# Fitting a minibinder to a TetR family regulator

The starting design is a 63-residue minibinder that lays its third helix across a largely hydrophobic, helical surface of its target, a putative TetR family transcriptional regulator from Ilumatobacter.

Target sequence: MASSQTSQVADGRSARRERNREAVIDAFIDLIMNGENDPSVDDIADKAGVSYRSVYRYFEDRTDMMAAAADRAMQWIRPLLVEASGPYKANDPLDHRIDAVVDARSEVYMQIAEVLRTALLRSNSEPFVANELYQARELLREQINVRFANELDAFSPRERELRLTSIDQTLQFQSLEYVMHDRGHTREELERYLRGQIRLALITPEADLDPR

Starting binder: MITKEDIKAFEENGGEFSRPFKRRIFKEFSDDDDDDDKSPFSLYKSQVFRLLFIFLYLLFKSN

All structures and outcomes here come from a predictive model, not measurement, and real binding may differ. Each mutant is compared with the parent sequence, the best design so far.

## Tyrosine 44 to phenylalanine

Binder Tyr44 rests against target Ala84 and Val108. What happens without its hydroxyl?

Prediction: The mutant is less likely to bind, by the model. Phe44 adds target Ala104 and Leu140, while binder Phe55 loses target Ile32. The ring's polar group may matter, though the contacts do not show why.

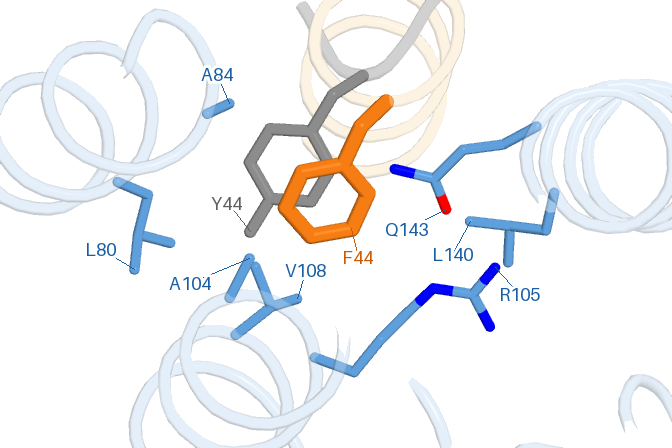
Tyrosine 44 (gray) to phenylalanine (orange), with target residues including Ala84 and Val108 in blue. Throughout, dashed lines are the polar contacts of just the one model drawn; the text goes by what most predictions agree on, which may be fewer bonds.

## Isoleucine 7 to aspartate, phenylalanine 41 to leucine, tyrosine 44 to phenylalanine

Binder Ile7 touches target Thr63, Met66 and Ala67, while Phe41 has no consistent partner. How does replacing both alongside Tyr44 turn out?

Prediction: Modelled binding becomes less likely. Asp7 hydrogen-bonds to target Thr63 but loses Ala67, and Leu41 stays unengaged. Together they apparently cannot offset Phe44.

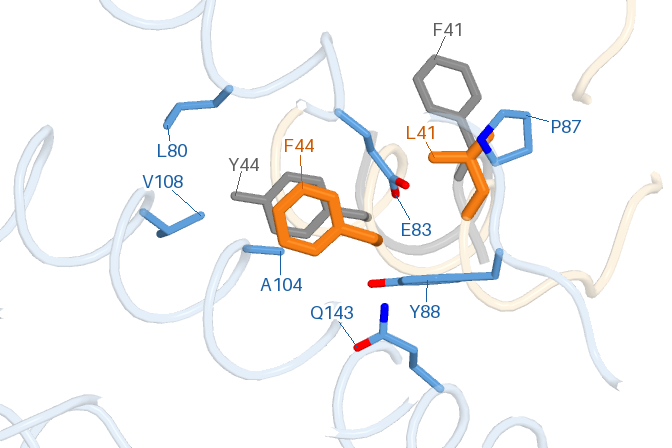
Tyrosine 44 to phenylalanine and phenylalanine 41 to leucine, near target Pro87, Ala104 and Val108.

## Phenylalanine 60 to tyrosine

Binder Phe60 only grazes target Met66 and Ala70. What does adding a hydroxyl do?

Prediction: The model finds binding far less likely. Tyr60 sits more firmly against both, but binder Ile2, Glu28 and Phe55 lose contacts. A polar group may suit this nonpolar spot poorly.

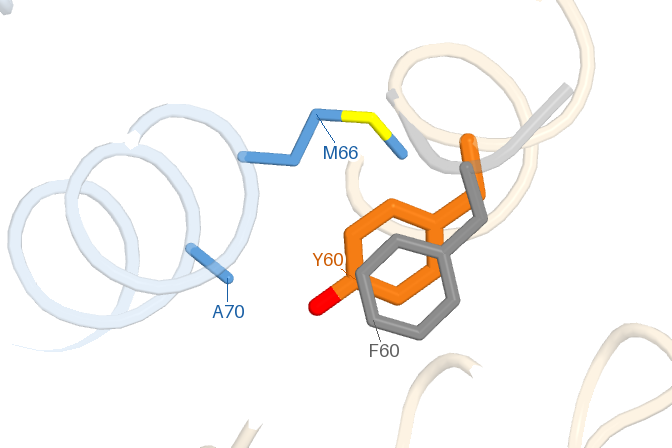
Phenylalanine 60 to tyrosine, beside target Met66 and Ala70.

## Isoleucine 2 to leucine, leucine 52 to proline, phenylalanine 55 to leucine

Binder Ile2 meets target Ala70 and Asp71, Leu52 meets target Ala73 and Ile77, and Phe55 nestles among target Ile29, Ile32, Met33, Ala73 and Val115. What if all three change?

Prediction: Binding is far less likely, and the model cannot place the binder reliably. Proline probably disrupts the third helix, although its effect is not isolated.

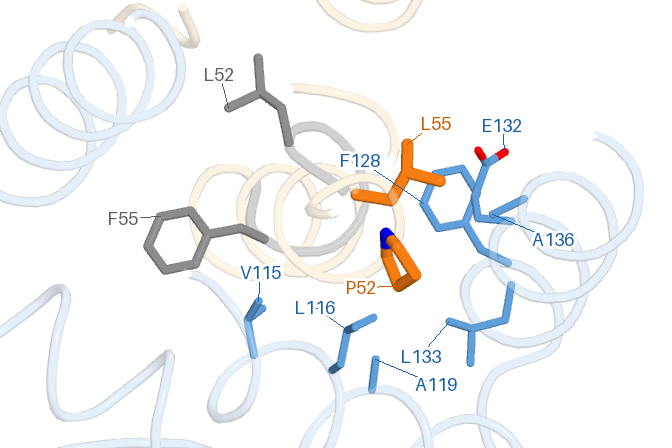
Phenylalanine 55 to leucine and leucine 52 to proline, overlaid on the parent pose near target Val115 and Leu116.

## Phenylalanine 60 to asparagine

Given binder Phe60's light contact with target Met66 and Ala70, how does a small amide fare?

Prediction: The computed chance of binding drops sharply, with no dependable pose. As with tyrosine, added polarity may be responsible.

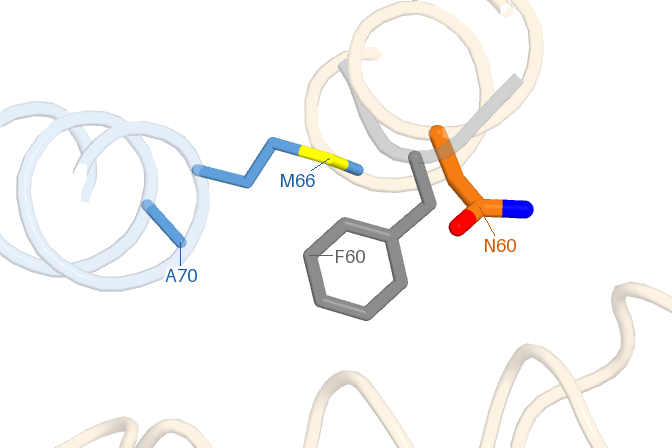
Phenylalanine 60 to asparagine, with target Met66 and Ala70.

## Leucine 51 to asparagine, leucine 56 to tyrosine, leucine 58 to tyrosine

Binder Leu51 touches target Ile112 and Leu116, Leu56 target Ala70, and Leu58 target Arg122. What follows when each becomes more polar?

Prediction: By the model, this mutant is much less likely to bind, and its placement is uncertain. Burying asparagine could be costly, or the tyrosines could crowd the interface.

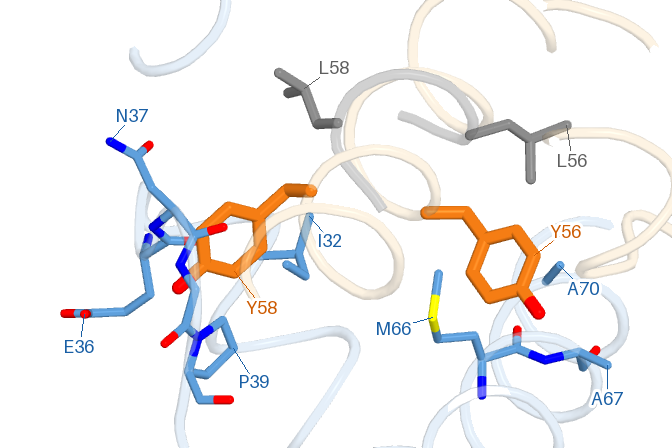
Leucines 56 and 58 to tyrosine, overlaid on the parent pose near target Ile32, Met66 and Ala70.

## Phenylalanine 29 to tryptophan, tyrosine 44 to phenylalanine, asparagine 63 to valine

Binder Phe29 lies against target Met74, Ile77, Arg78 and Leu81, and Asn63 against target Met66. What if both change with Tyr44?

Prediction: The model rates binding far less likely. Trp29 keeps the same partners and Phe44 and Val63 find new ones, but binder Val48 and Leu52 lose contacts. The larger ring may displace that central packing.

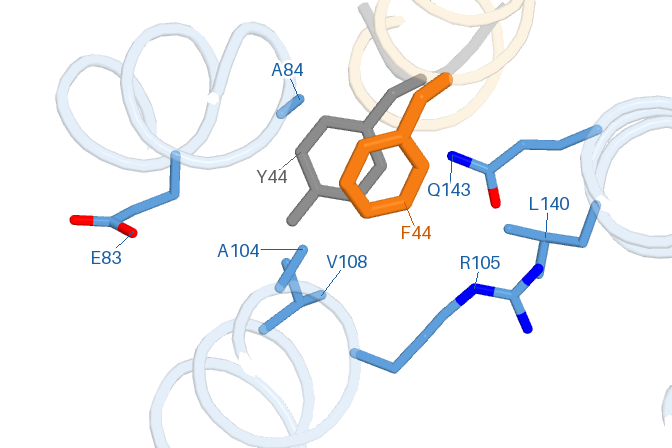
Tyrosine 44 to phenylalanine, among target Ala104, Arg105 and Val108.

## Isoleucine 54 to methionine

Binder Ile54 sits against target Glu132 and Leu133. How does an unbranched side chain compare?

Prediction: It leaves the design less likely to bind, by the model. Met54 keeps both partners, so its contacts offer no clear explanation.

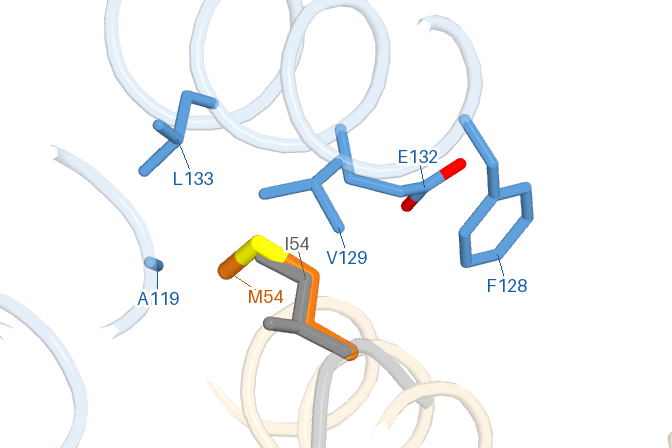
Isoleucine 54 to methionine, beside target Glu132 and Leu133.

## Isoleucine 2 to valine

Binder Ile2 touches target Ala70 and Asp71, with a backbone hydrogen bond to the latter. Does one carbon matter?

Prediction: The modelled likelihood of binding falls. Val2 keeps the hydrogen bond but trades packing against target Asp71 for Ala67, perhaps because its reach is shorter.

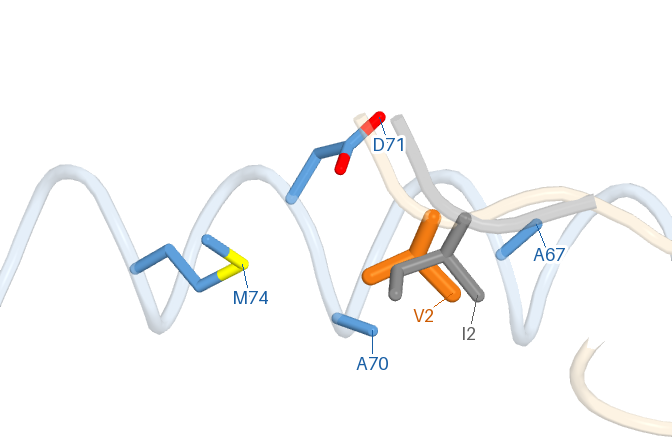
Isoleucine 2 to valine, near target Ala67, Ala70 and Asp71.

## Phenylalanine 17 to tyrosine, phenylalanine 55 to tyrosine, phenylalanine 60 to leucine

Binder Phe17 meets target Phe128, Phe55 occupies the pocket around target Met33, and Phe60 brushes target Met66. What does replacing these rings do?

Prediction: Binding becomes much less likely in the model, which yields no trustworthy arrangement. A hydroxyl in the nonpolar pocket is one possible cause.

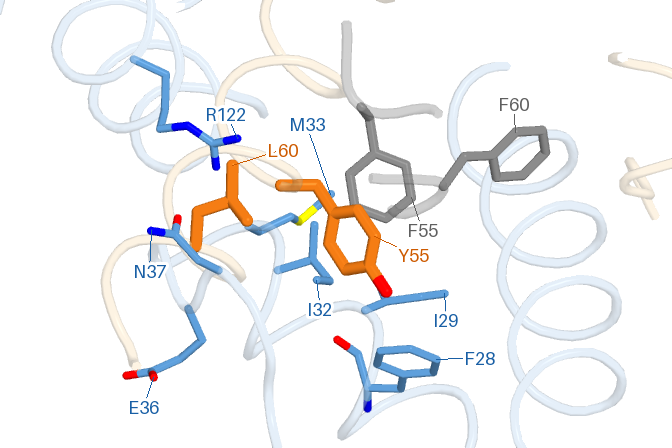
Phenylalanine 55 to tyrosine and phenylalanine 60 to leucine, overlaid on the parent pose near target Ile29, Ile32 and Met33.

## Leucine 52 to methionine

Binder Leu52 contacts target Ala73 and Ile77. How does a longer side chain fit?

Prediction: The model makes this mutant less likely to bind. Met52 shifts from target Ala73 to Met74, while binder Phe29 and Val48 lose target Ile77, suggesting disturbed packing nearby.

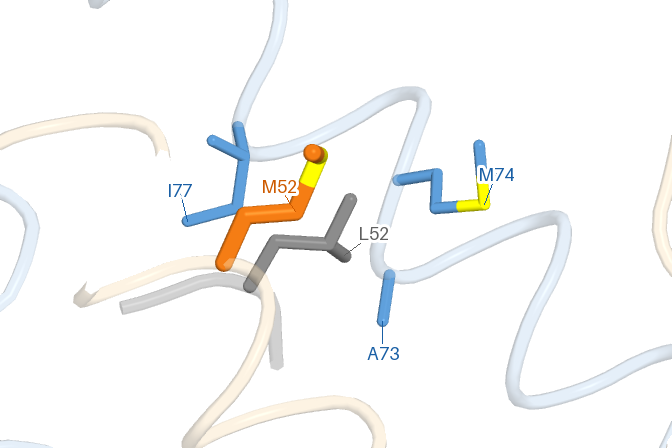
Leucine 52 to methionine, with target Ala73, Met74 and Ile77.

## Threonine 3 to valine, leucine 43 to phenylalanine, phenylalanine 55 to tyrosine

Binder Thr3 skims target Ala67, Leu43 meets target Glu142 and Gln143, and Phe55 fills its hydrophobic pocket. What comes of this combination?

Prediction: Computed binding is far less likely, with the pose unresolved. Both mutants containing Tyr55 fare badly, which casts suspicion on it without isolating it.

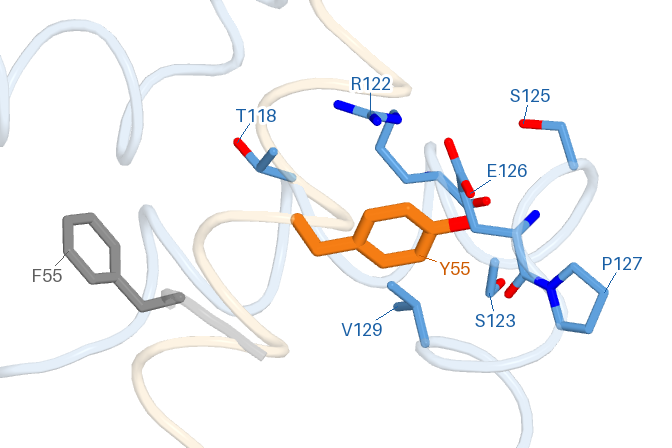
Phenylalanine 55 to tyrosine, overlaid on the parent pose near target Thr118, Arg122 and Glu126.

## Leucine 51 to tyrosine

Binder Leu51 leans on target Ile112 and Leu116. What does an aromatic ring do here?

Prediction: The mutant is more likely to bind, by the model, and becomes the parent sequence. Tyr51 additionally reaches target Val108 and Ala136, probably filling spare room. Binder Tyr44 also gains a hydrogen bond to the backbone of target Leu80.

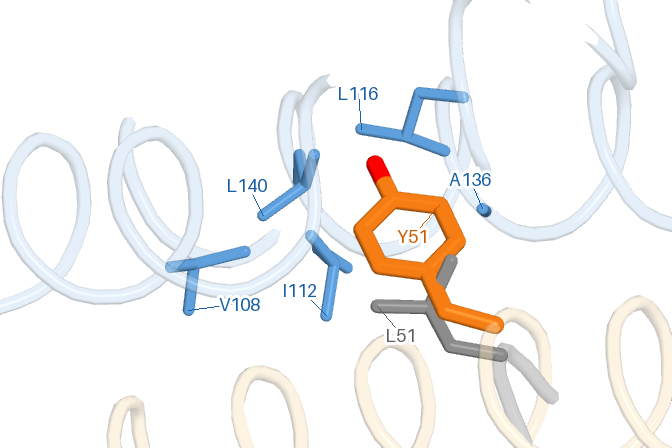
Leucine 51 to tyrosine, among target Val108, Ile112, Leu116 and Ala136.

## Phenylalanine 29 to leucine, tyrosine 44 to tryptophan, phenylalanine 55 to isoleucine

Binder Tyr44 now contacts target Leu80, Ala104 and Val108, while Phe29 and Phe55 cover the patches around target Met74 and Met33. What if the first grows and the others shrink?

Prediction: Modelled binding becomes more likely, and all three replacements carry forward. Trp44 preserves the hydrogen bond and adds target Glu83 and Leu140, whereas Leu29 and Ile55 touch less. The broader ring may help, but credit cannot be assigned.

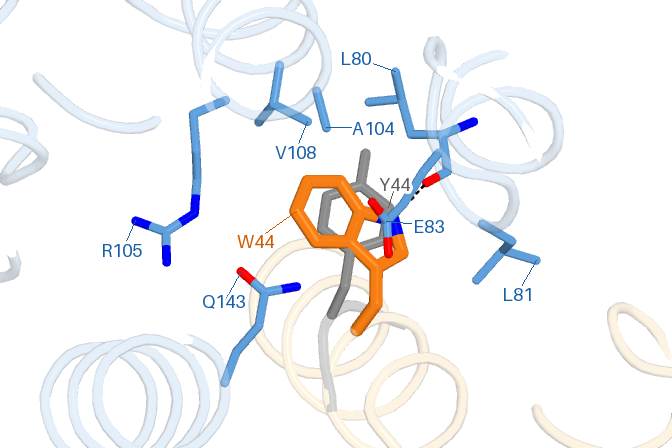
Tyrosine 44 to tryptophan, beside target Leu80, Glu83 and Val108.

## Phenylalanine 17 to serine, arginine 50 to glutamine, leucine 58 to asparagine

Binder Phe17 touches target Phe128, Arg50 forms a salt bridge with target Glu132, and Leu58 meets target Met33 and Arg122. How do neutral polar replacements fare?

Prediction: The model considers binding far less likely and settles on no reliable pose. Removing both a charge pair and hydrophobic surface plausibly explains this.

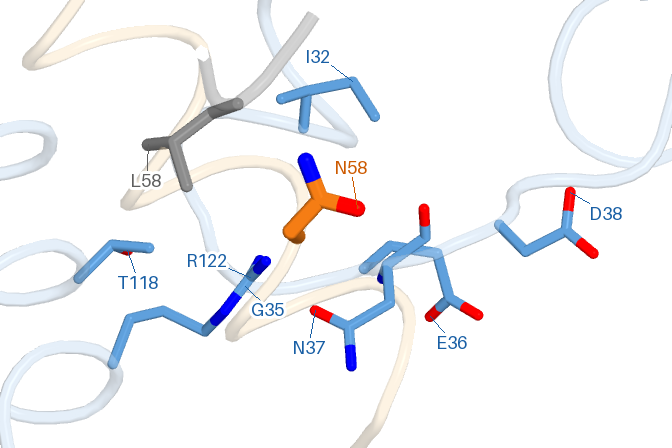
Leucine 58 to asparagine, overlaid on the parent pose near target Ile32, Thr118 and Arg122.

## Phenylalanine 41 to glutamine, glutamine 47 to alanine, leucine 58 to phenylalanine

Binder Phe41 lacks a steady partner, Gln47 touches target Ala136, Leu139 and Leu140, and Leu58 touches target Met33 and Arg122. What happens when these change together?

Prediction: By the model, binding is more likely, so these replacements stay. Gln41 meets target Pro87, Ala47 keeps the same partners, and Phe58 adds target Ile32, Thr118, Ala119 and Val129. That wider packing may contribute, though no mutant tests it alone.

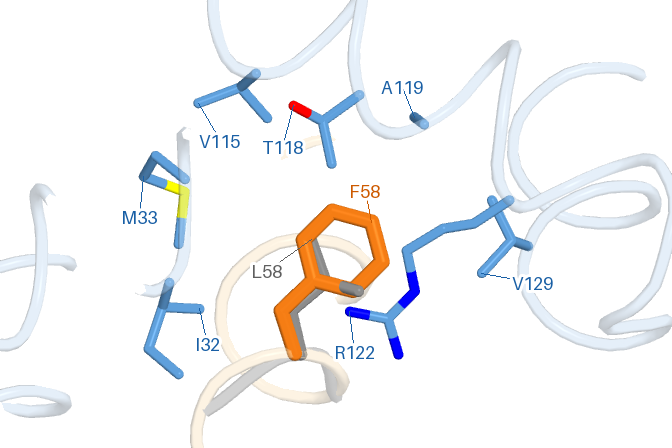
Leucine 58 to phenylalanine, among target Ile32, Met33, Arg122 and Val129.

## What this target wants

The best design combines binder Leu29, Gln41, Trp44, Ala47, Tyr51, Ile55 and Phe58, and is predicted to be far more likely to bind than the start.

Final binder: MITKEDIKAFEENGGEFSRPFKRRIFKELSDDDDDDDKSPQSLWKSAVFRYLFIILYFLFKSN

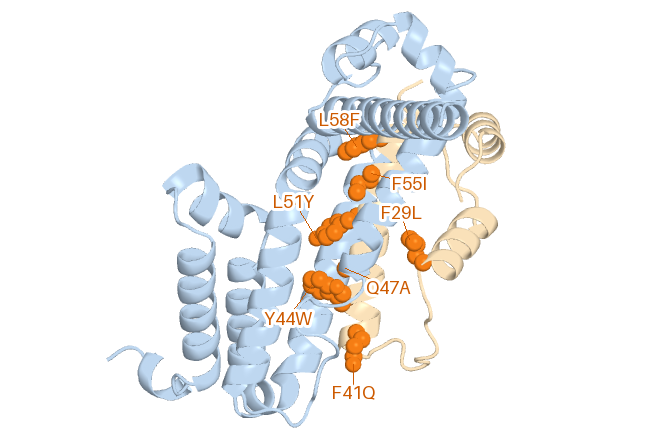
The final complex, with the target pale blue, the binder pale orange and replaced side chains as orange spheres.

The predictions favor a largely hydrophobic third helix with well-placed aromatic rings. Binder Tyr51 has the clearest support, because it helps on its own. Trp44, which hydrogen-bonds to the target backbone, and Phe58 are favored within combinations. Around these, the binder retains branched hydrophobic side chains at positions 2, 52 and 54, and salt bridges from Lys4 to target Glu60 and Asp61 and from Arg50 to target Glu132.

The predictions disfavor phenylalanine at binder position 44, valine at 2, methionine at 52 or 54, and especially polar replacements for Phe60, despite its light contact. Evidence from combinations also argues, less firmly, against proline at 52, tyrosine at 55 and asparagine at 51 or 58.